# Shaping a minibinder against a MOSC domain protein

The target is a MOSC domain-containing protein from Actinomycetes, and the sequence used here may be a single domain of it. The site combines loops and helices, with several arginines set among aromatic and aliphatic side chains. The binder is a helical miniprotein of 76 residues. All structures and binding outcomes are computed predictions, not measurements.

Target sequence: MQDALPVDFEPVDLDIVGLVVSPRHRYDGRPSDGPRPAMGSDRQTSVDVRAHKGVVGDRYFGTRHRFAAVTFLAVEEVARVGASLDAPGLDPFLARRNVLTRGLDVESLVHSEFTLEQGGRSLTFRSLTRANPCAWMDVVLAPGAHQAMRGHAGIRSEPLDDGVLSVGPARLVAVRHLSPDDAAQLRREALATARRQG

Starting binder: MDEKLRKLAKIVFKKIETDPQLRKNIPPKALATILKFLAKDPKDYTEEDYDDLEDALFVFYEDNGMEGKFFNYVKN

Folding the sequences together gives this model.
Amino acid sequence: MQDALPVDFEPVDLDIVGLVVSPRHRYDGRPSDGPRPAMGSDRQTSVDVRAHKGVVGDRYFGTRHRFAAVTFLAVEEVARVGASLDAPGLDPFLARRNVLTRGLDVESLVHSEFTLEQGGRSLTFRSLTRANPCAWMDVVLAPGAHQAMRGHAGIRSEPLDDGVLSVGPARLVAVRHLSPDDAAQLRREALATARRQG
Amino acid sequence: MDEKLRKLAKIVFKKIETDPQLRKNIPPKALATILKFLAKDPKDYTEEDYDDLEDALFVFYEDNGMEGKFFNYVKN
């Protein structure tokens, strides 16, 4: 029996400042060949979210690794990394995360179920792991960004509700922290489920 | 799936051995997990060994911007 006692929670006002849907297009040619993809084609003002599947139209939609379906990144983390690299003005959209926020401590939401409210609607997400930075960040953000983004590259999550997210104001209205043991168990179960489907 | 994961672990290990930049950039915990798996006698593999391997391989592919290839490989 998990301790599910209600937590007094002061809602946190935040802004969703960007939404990114990355269909099967990649940065694949960037380190070794030609022109970079146009980032503006992936930006959206609203996105549909489906429970247990992710963001409609995104390359991770329907992934068997459901814990990885939707990514969040706080633009403050990218700014912090830019400052540490003496490279101000890094473009957080180039990190290819689905939901870019301002005013939310995204990294604190790893190992939690958290609920965002926007426009009178609520969506809950479960995060079981951080989002790891990738080597392309040295190319698309700044030299040194791959290592500098470790621990600052956002979180991965599974949406637990159907809904819509839009660029604009939102509120974090609930957080249910998972014990380390519970988070590890849920992650193991998700990996086992994904492995059985192959 | 277990056979796919073992094959992929060997492929990734060979890539890491032949590409110093890949070895340098791989998250240390993921590298350690892959090496531990490959060093273990196959008759002793457990379900947890395969779960740990799959997680490490996902992390390796994610770190290289190639998690989509990983998902497609394990799907098929």

## Acidic positions on binder helix 4

The first substitution, Glu48→Asp, appears inconsequential for predicted binding. It keeps the charge and shortens the side chain by one carbon. The starting design cannot be placed reliably on the target, so contacts offer no explanation for this result.

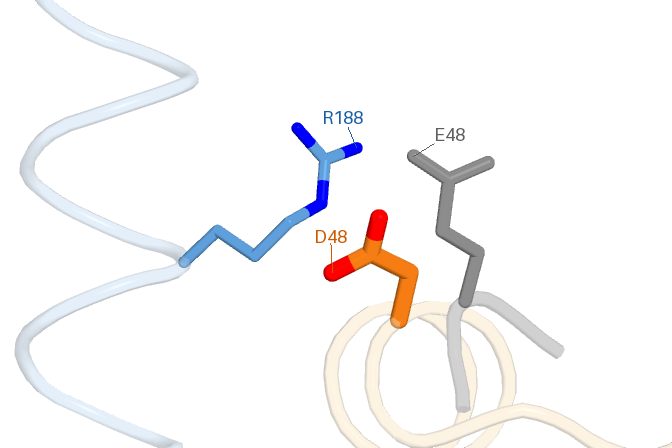
Binder Glu48→Asp near target Arg188, with the old side chain in gray, the new one in orange and target residues in blue. Dashes in these pictures mark polar contacts in a single prediction; some don't hold up in repeat predictions, and the text doesn't count them.

Asp63→Gly is likely a wash, with predicted binding close to that of the start. Glycine removes the side chain and frees the backbone, but the binder's placement remains uncertain.

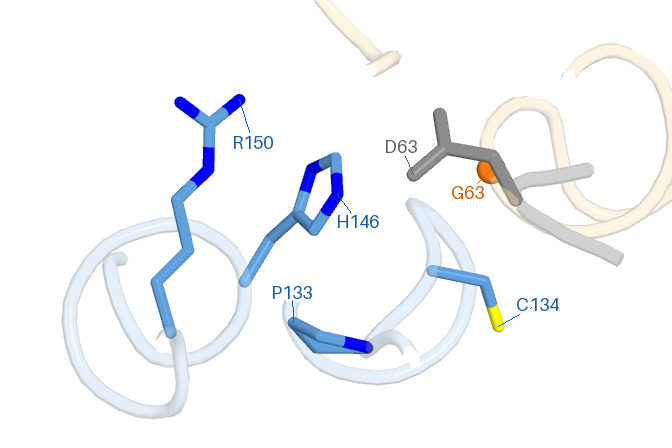
Binder Asp63→Gly with target Pro133, Cys134, His146 and Arg150.

With Glu62→Tyr installed, the design is expected to be an inferior binder to the start. A flexible acid gives way to a bulky neutral ring, though without a dependable complex, the effects of charge and shape cannot be separated.

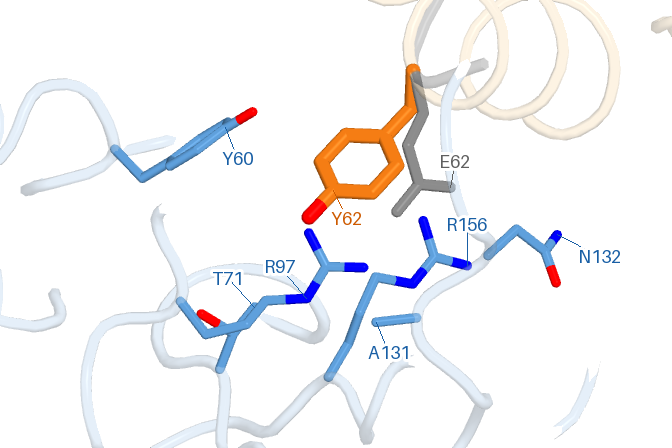
Binder Glu62→Tyr among target residues including Tyr60, Asn132 and Arg156.

Evaluated at the same position, Glu62→Arg hurts predicted binding too. There is again no settled placement, but losses with both a neutral and a positive replacement suggest that the acid is useful.

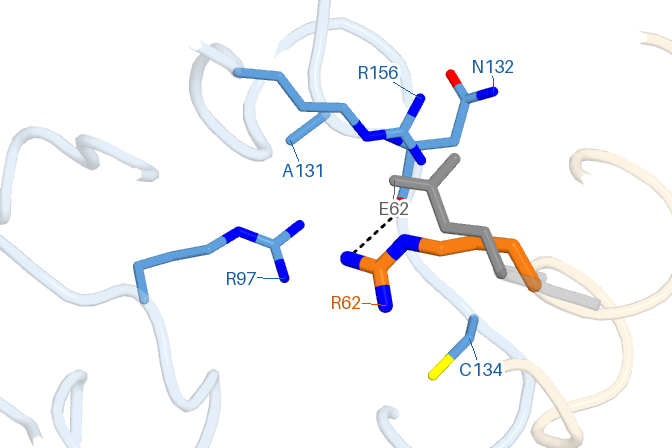
Binder Glu62→Arg among target residues including Arg97, Asn132 and Arg156.

Modeling suggests that Glu48→Ser leaves binding about where it started, with the placement still unresolved. Neither shortening this acid nor removing its charge matters much, and the starting sequence remains the best design so far.

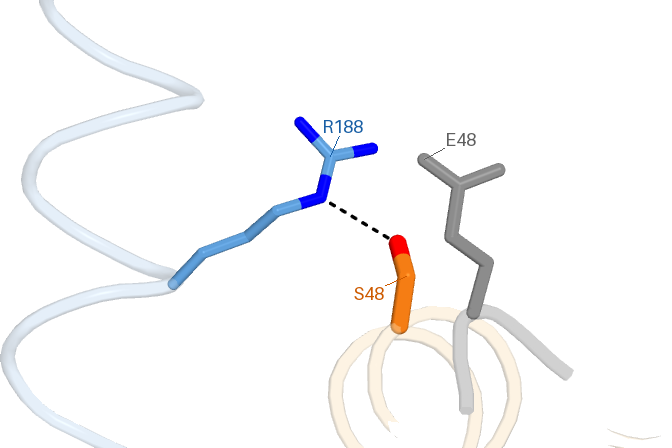
Binder Glu48→Ser beside target Arg188.

## The target's C-terminal helix and the surface around Thr129

Asp55→Tyr, in binder helix 4, appears beneficial to predicted binding. The binder now takes a well-defined position, with the tyrosine against target Phe67, Thr129 and Arg187. A broad ring can cover nonpolar surface and lie along an arginine side chain, which probably suits this patch better than a short carboxylate does. Tyr55 is carried forward.

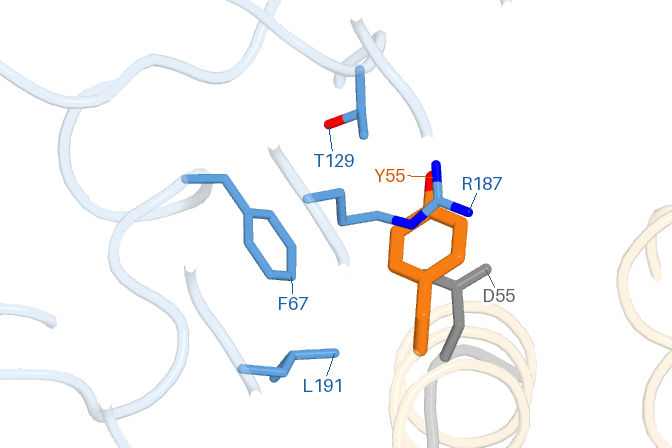
Binder Asp55→Tyr with target Phe67, Thr129, Arg187 and Leu191.

Added to that design, Asp51→Leu is a likely improvement in predicted binding. The aspartate, one helical turn from binder Tyr55, touches target Leu191 and forms a salt bridge with Arg195. Leucine gives up the bridge but nestles among target Arg188, Leu191, Ala192 and Arg195, while binder Tyr55 gains a hydrogen bond to target Thr129. Arginines have hydrocarbon stems as well as charged tips, and nonpolar packing seems to be worth more here than the ion pair. The best design so far now carries Leu51 and Tyr55.

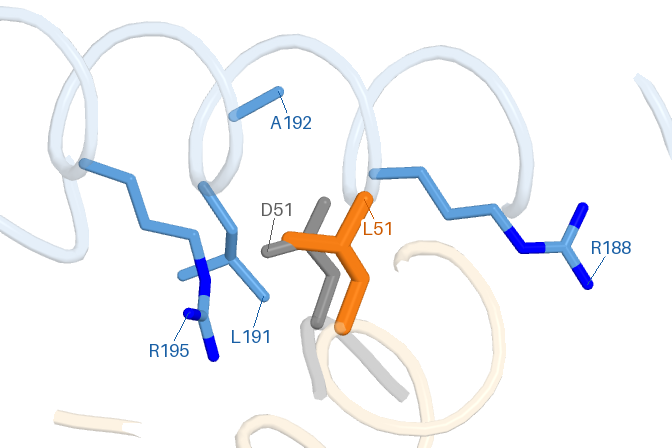
Binder Asp51→Leu with target Arg188, Leu191, Ala192 and Arg195.

With Val59→Tyr installed farther along helix 4, the variant is predicted to be an inferior binder. Valine only grazes target Asn132, whereas tyrosine rests against it and forms hydrogen bonds to Thr129 and the Arg130 backbone. Other contacts appear too, but binder Glu62 loses its hydrogen bonds to target Asn132, and binder Phe58 leaves target Phe67. The larger ring may cost its neighbors more than it contributes, and Val59 stays.

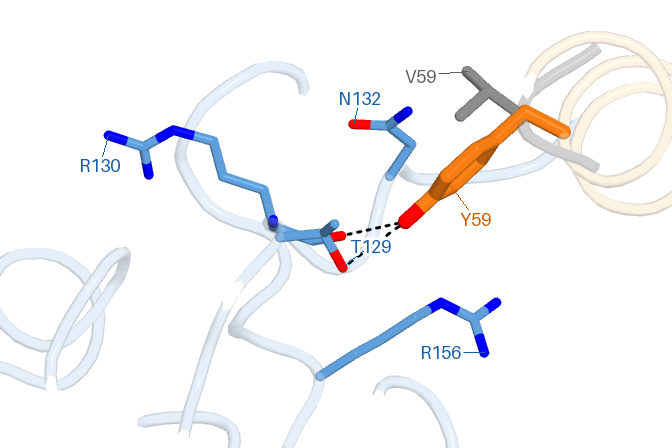
Binder Val59→Tyr with target Thr129, Arg130, Asn132 and Arg156.

## Toward the two ends of binder helix 4

When evaluated, Asp63→Leu neither helps nor hurts predicted binding. The aspartate forms a hydrogen bond with target His146 and a salt bridge with Arg150. Leucine exchanges these for packing against target Pro133 and a hydrogen bond from its own backbone to His146. Both residues keep a backbone-to-backbone hydrogen bond with target Ala135. The trade seems even and is not retained.

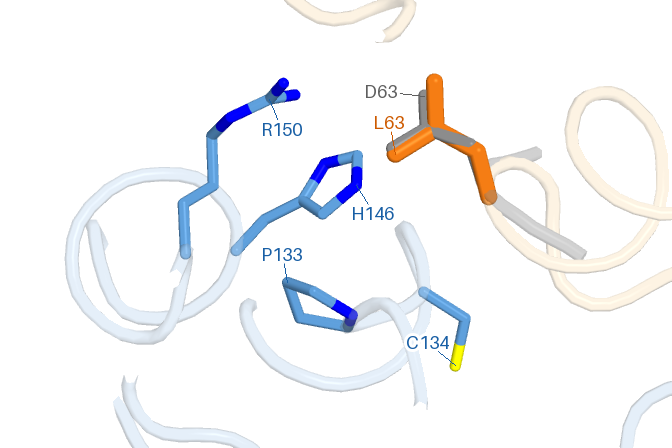
Binder Asp63→Leu with target Pro133, Cys134, His146 and Arg150.

The modeled complex suggests that Tyr50→Asp makes little difference to binding relative to the best design so far. The tyrosine only brushes target Arg195, while the aspartate hydrogen-bonds to it through the binder backbone. Binder Asp52 gains a salt bridge with target Arg187, but Tyr55 loses its hydrogen bond to target Thr129 and Phe58 its contact with target Ala68. These shifts may cancel, and the binder keeps Tyr50.

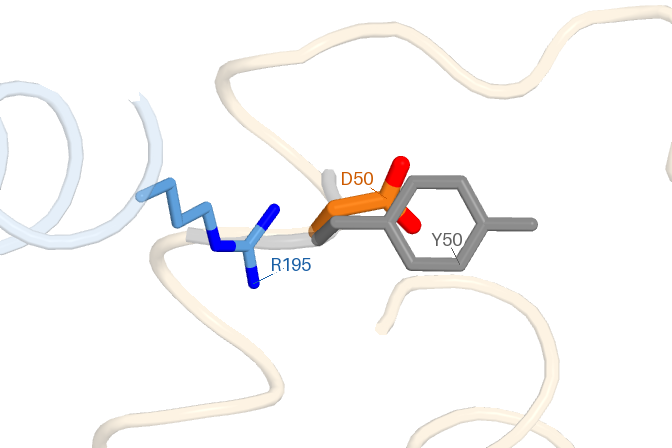
Binder Tyr50→Asp beside target Arg195.

Asp63→Ser appears highly beneficial to predicted binding. Serine preserves the backbone hydrogen bond with target Ala135 and drops the aspartate's links to His146 and Arg150. Binder helix 2 makes new contacts with those target residues: Asn25 settles against His146, and the Lys24 backbone hydrogen-bonds to Arg150. Farther away, binder Asp52 pairs with target Arg187, although Tyr55 loses its hydrogen bond to target Thr129 and Phe58 leaves target Phe67 and Ala68.

A small side chain may let helix 2 sit better against the target. Removing the charge is evidently not enough, since leucine brings no gain. Nor does glycine, perhaps because it is too flexible or because it is tested in a design with no settled placement. Ser63 joins Leu51 and Tyr55 in the best design so far.

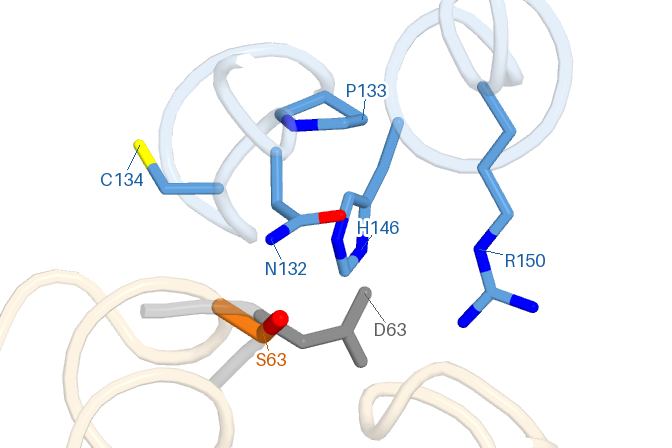
Binder Asp63→Ser with target Asn132, Pro133, Cys134, His146 and Arg150.

## The flanking loop and binder helix 5

Ile26→Arg, in the binder loop after helix 2, is likely a major setback for predicted binding. Both side chains make only glancing contact with target Arg150, but arginine brings a like charge close to it. The backbone of binder Asn25 loses its hydrogen bond to that residue, and binder Asp52 loses its bridge to target Arg187, while the aromatic contacts of helix 4 rearrange. Charge repulsion that unsettles the loop is a plausible cause.

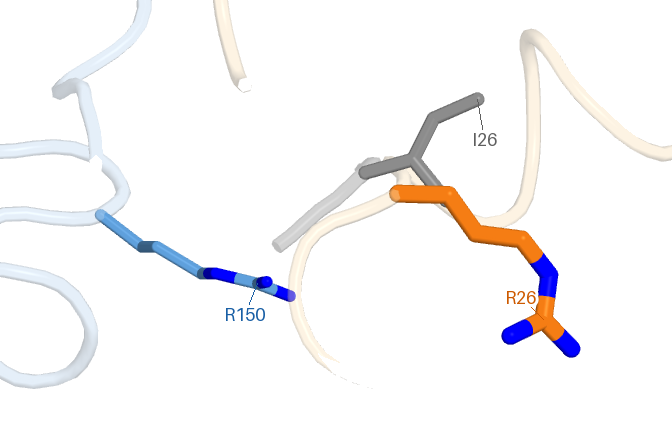
Binder Ile26→Arg beside target Arg150.

With Phe70→Ser installed in helix 5, the binder is expected to prove inferior. Phenylalanine lightly touches target His65, and serine makes no lasting contact. Although binder Phe58 regains target Phe67 and Ala68, binder Phe71 leaves target Tyr60, and target Arg195 loses its packing with Leu51 and its salt bridge with Glu54. The ring may therefore act indirectly, supporting the binder's shape. Phe70 stays.

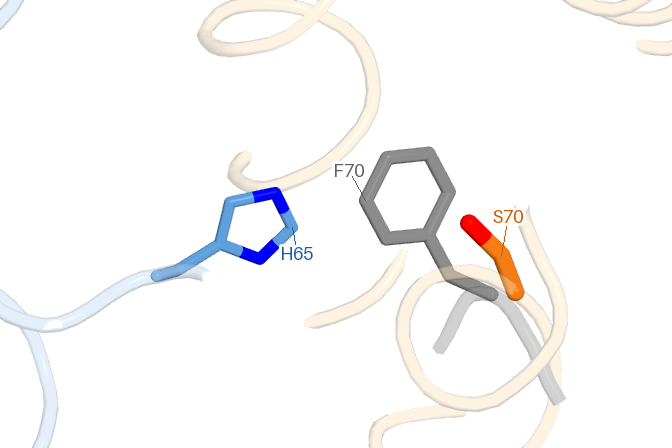
Binder Phe70→Ser beside target His65.

Back in the loop, evaluation of Ile26→Val shows neither help nor harm to predicted binding. Valine skims target Arg150 just as isoleucine does. The backbone of binder Gly65 gains a hydrogen bond to target Trp136, while binder Glu67 loses its bridge to target Arg59 and its packing against Tyr60. The loop seems to tolerate a smaller nonpolar residue much better than a long positive one, and Ile26 is kept.

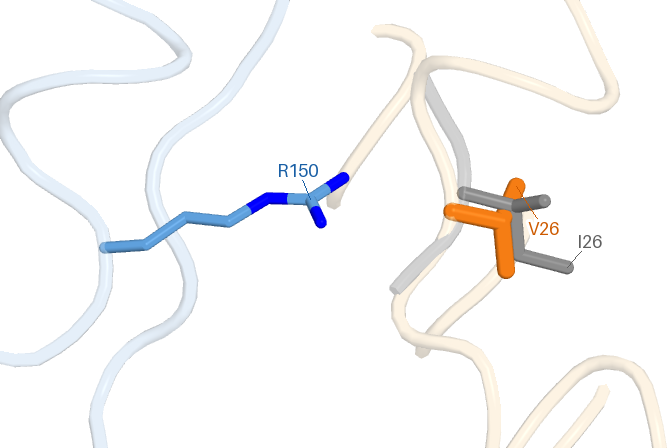
Binder Ile26→Val beside target Arg150.

## The glutamates on the binding face of helix 4

The modeled complex suggests that Glu62→Met greatly loosens binding compared with the best design so far. Glutamate lies against target Asn132, hydrogen-bonds to its side chain and backbone, and forms a salt bridge with Arg156. Methionine has similar reach but only skirts target Tyr60, Cys134 and Arg156, and contacts gained elsewhere do not compensate. Together with the tyrosine and arginine variants, this points to a need for the carboxylate itself.

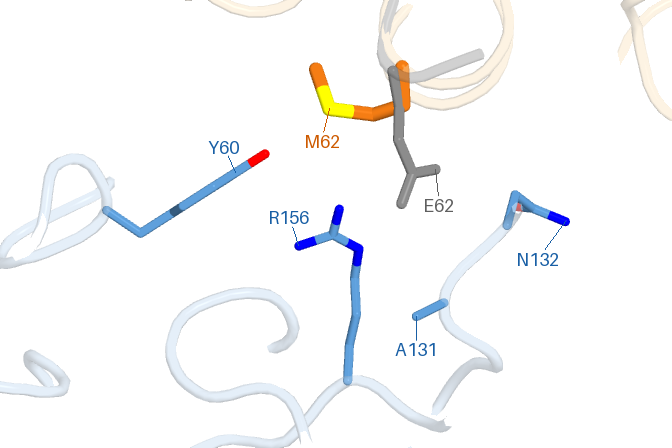
Binder Glu62→Met with target Tyr60, Ala131, Asn132 and Arg156.

Glu54→Ile appears strongly detrimental to predicted binding. Glutamate spans two parts of the target, hydrogen-bonding to His65 in a loop while lying against Leu191 and pairing with Arg195 in the C-terminal helix. Isoleucine merely rests against Arg195. Binder Leu51 also loses contact with that arginine, and binder Asp52 loses its bridge to target Arg187. Nonpolar packing suits position 51, yet one turn away the target seems to require reach and charge.

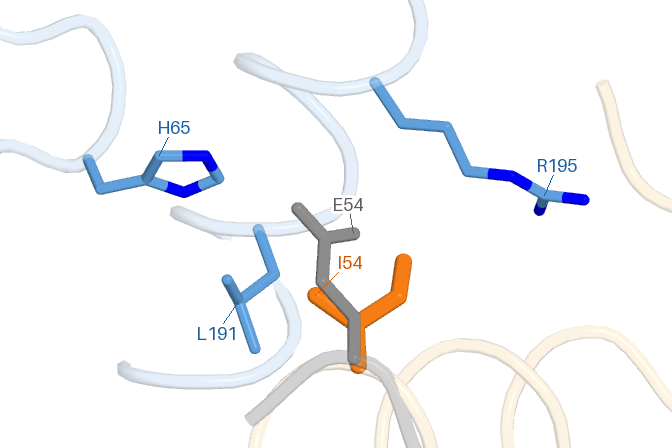
Binder Glu54→Ile with target His65, Leu191 and Arg195.

## The assembled interface

The best design overall combines Asp51→Leu, Asp55→Tyr and Asp63→Ser. It has a confidently modeled interface and is predicted to bind far better than the start.

Final binder: MDEKLRKLAKIVFKKIETDPQLRKNIPPKALATILKFLAKDPKDYTEEDYLDLEYALFVFYESNGMEGKFFNYVKN

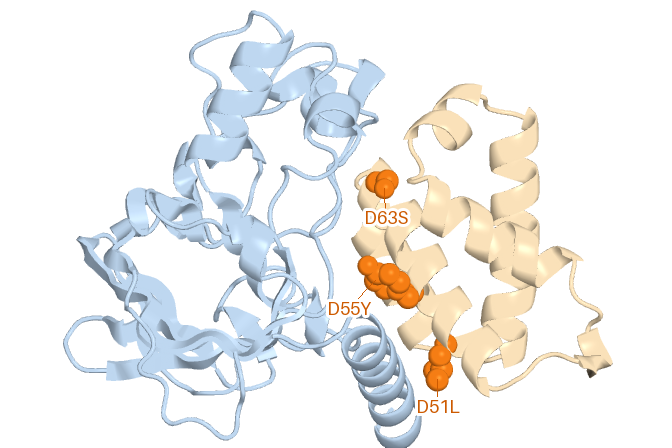
The whole final complex, with the target in pale blue, the binder in pale orange and the side chains that differ from the start as orange spheres.

The predictions favor a binder whose helix 4 mixes nonpolar packing with well-placed acids. Position 51 suits an aliphatic residue such as leucine against the target's C-terminal helix, and position 55 a tyrosine against target Phe67, Thr129 and Arg187. Glutamate is preferred at 54, facing target His65 and Arg195, and at 62, facing target Asn132 and Arg156. At 63, the small polar serine does best among the residues tried. Binder Lys24, Asn25, Asp52, Phe58, Glu67 and Phe71 add further modeled contacts, though no variant tests them directly.

The predictions also favor keeping a branched nonpolar residue at binder position 26 and phenylalanine at 70, even though both scarcely meet the target. They argue against replacing Glu54 or Glu62, putting a bulky ring at 59, or placing a positive charge at 26 beside target Arg150.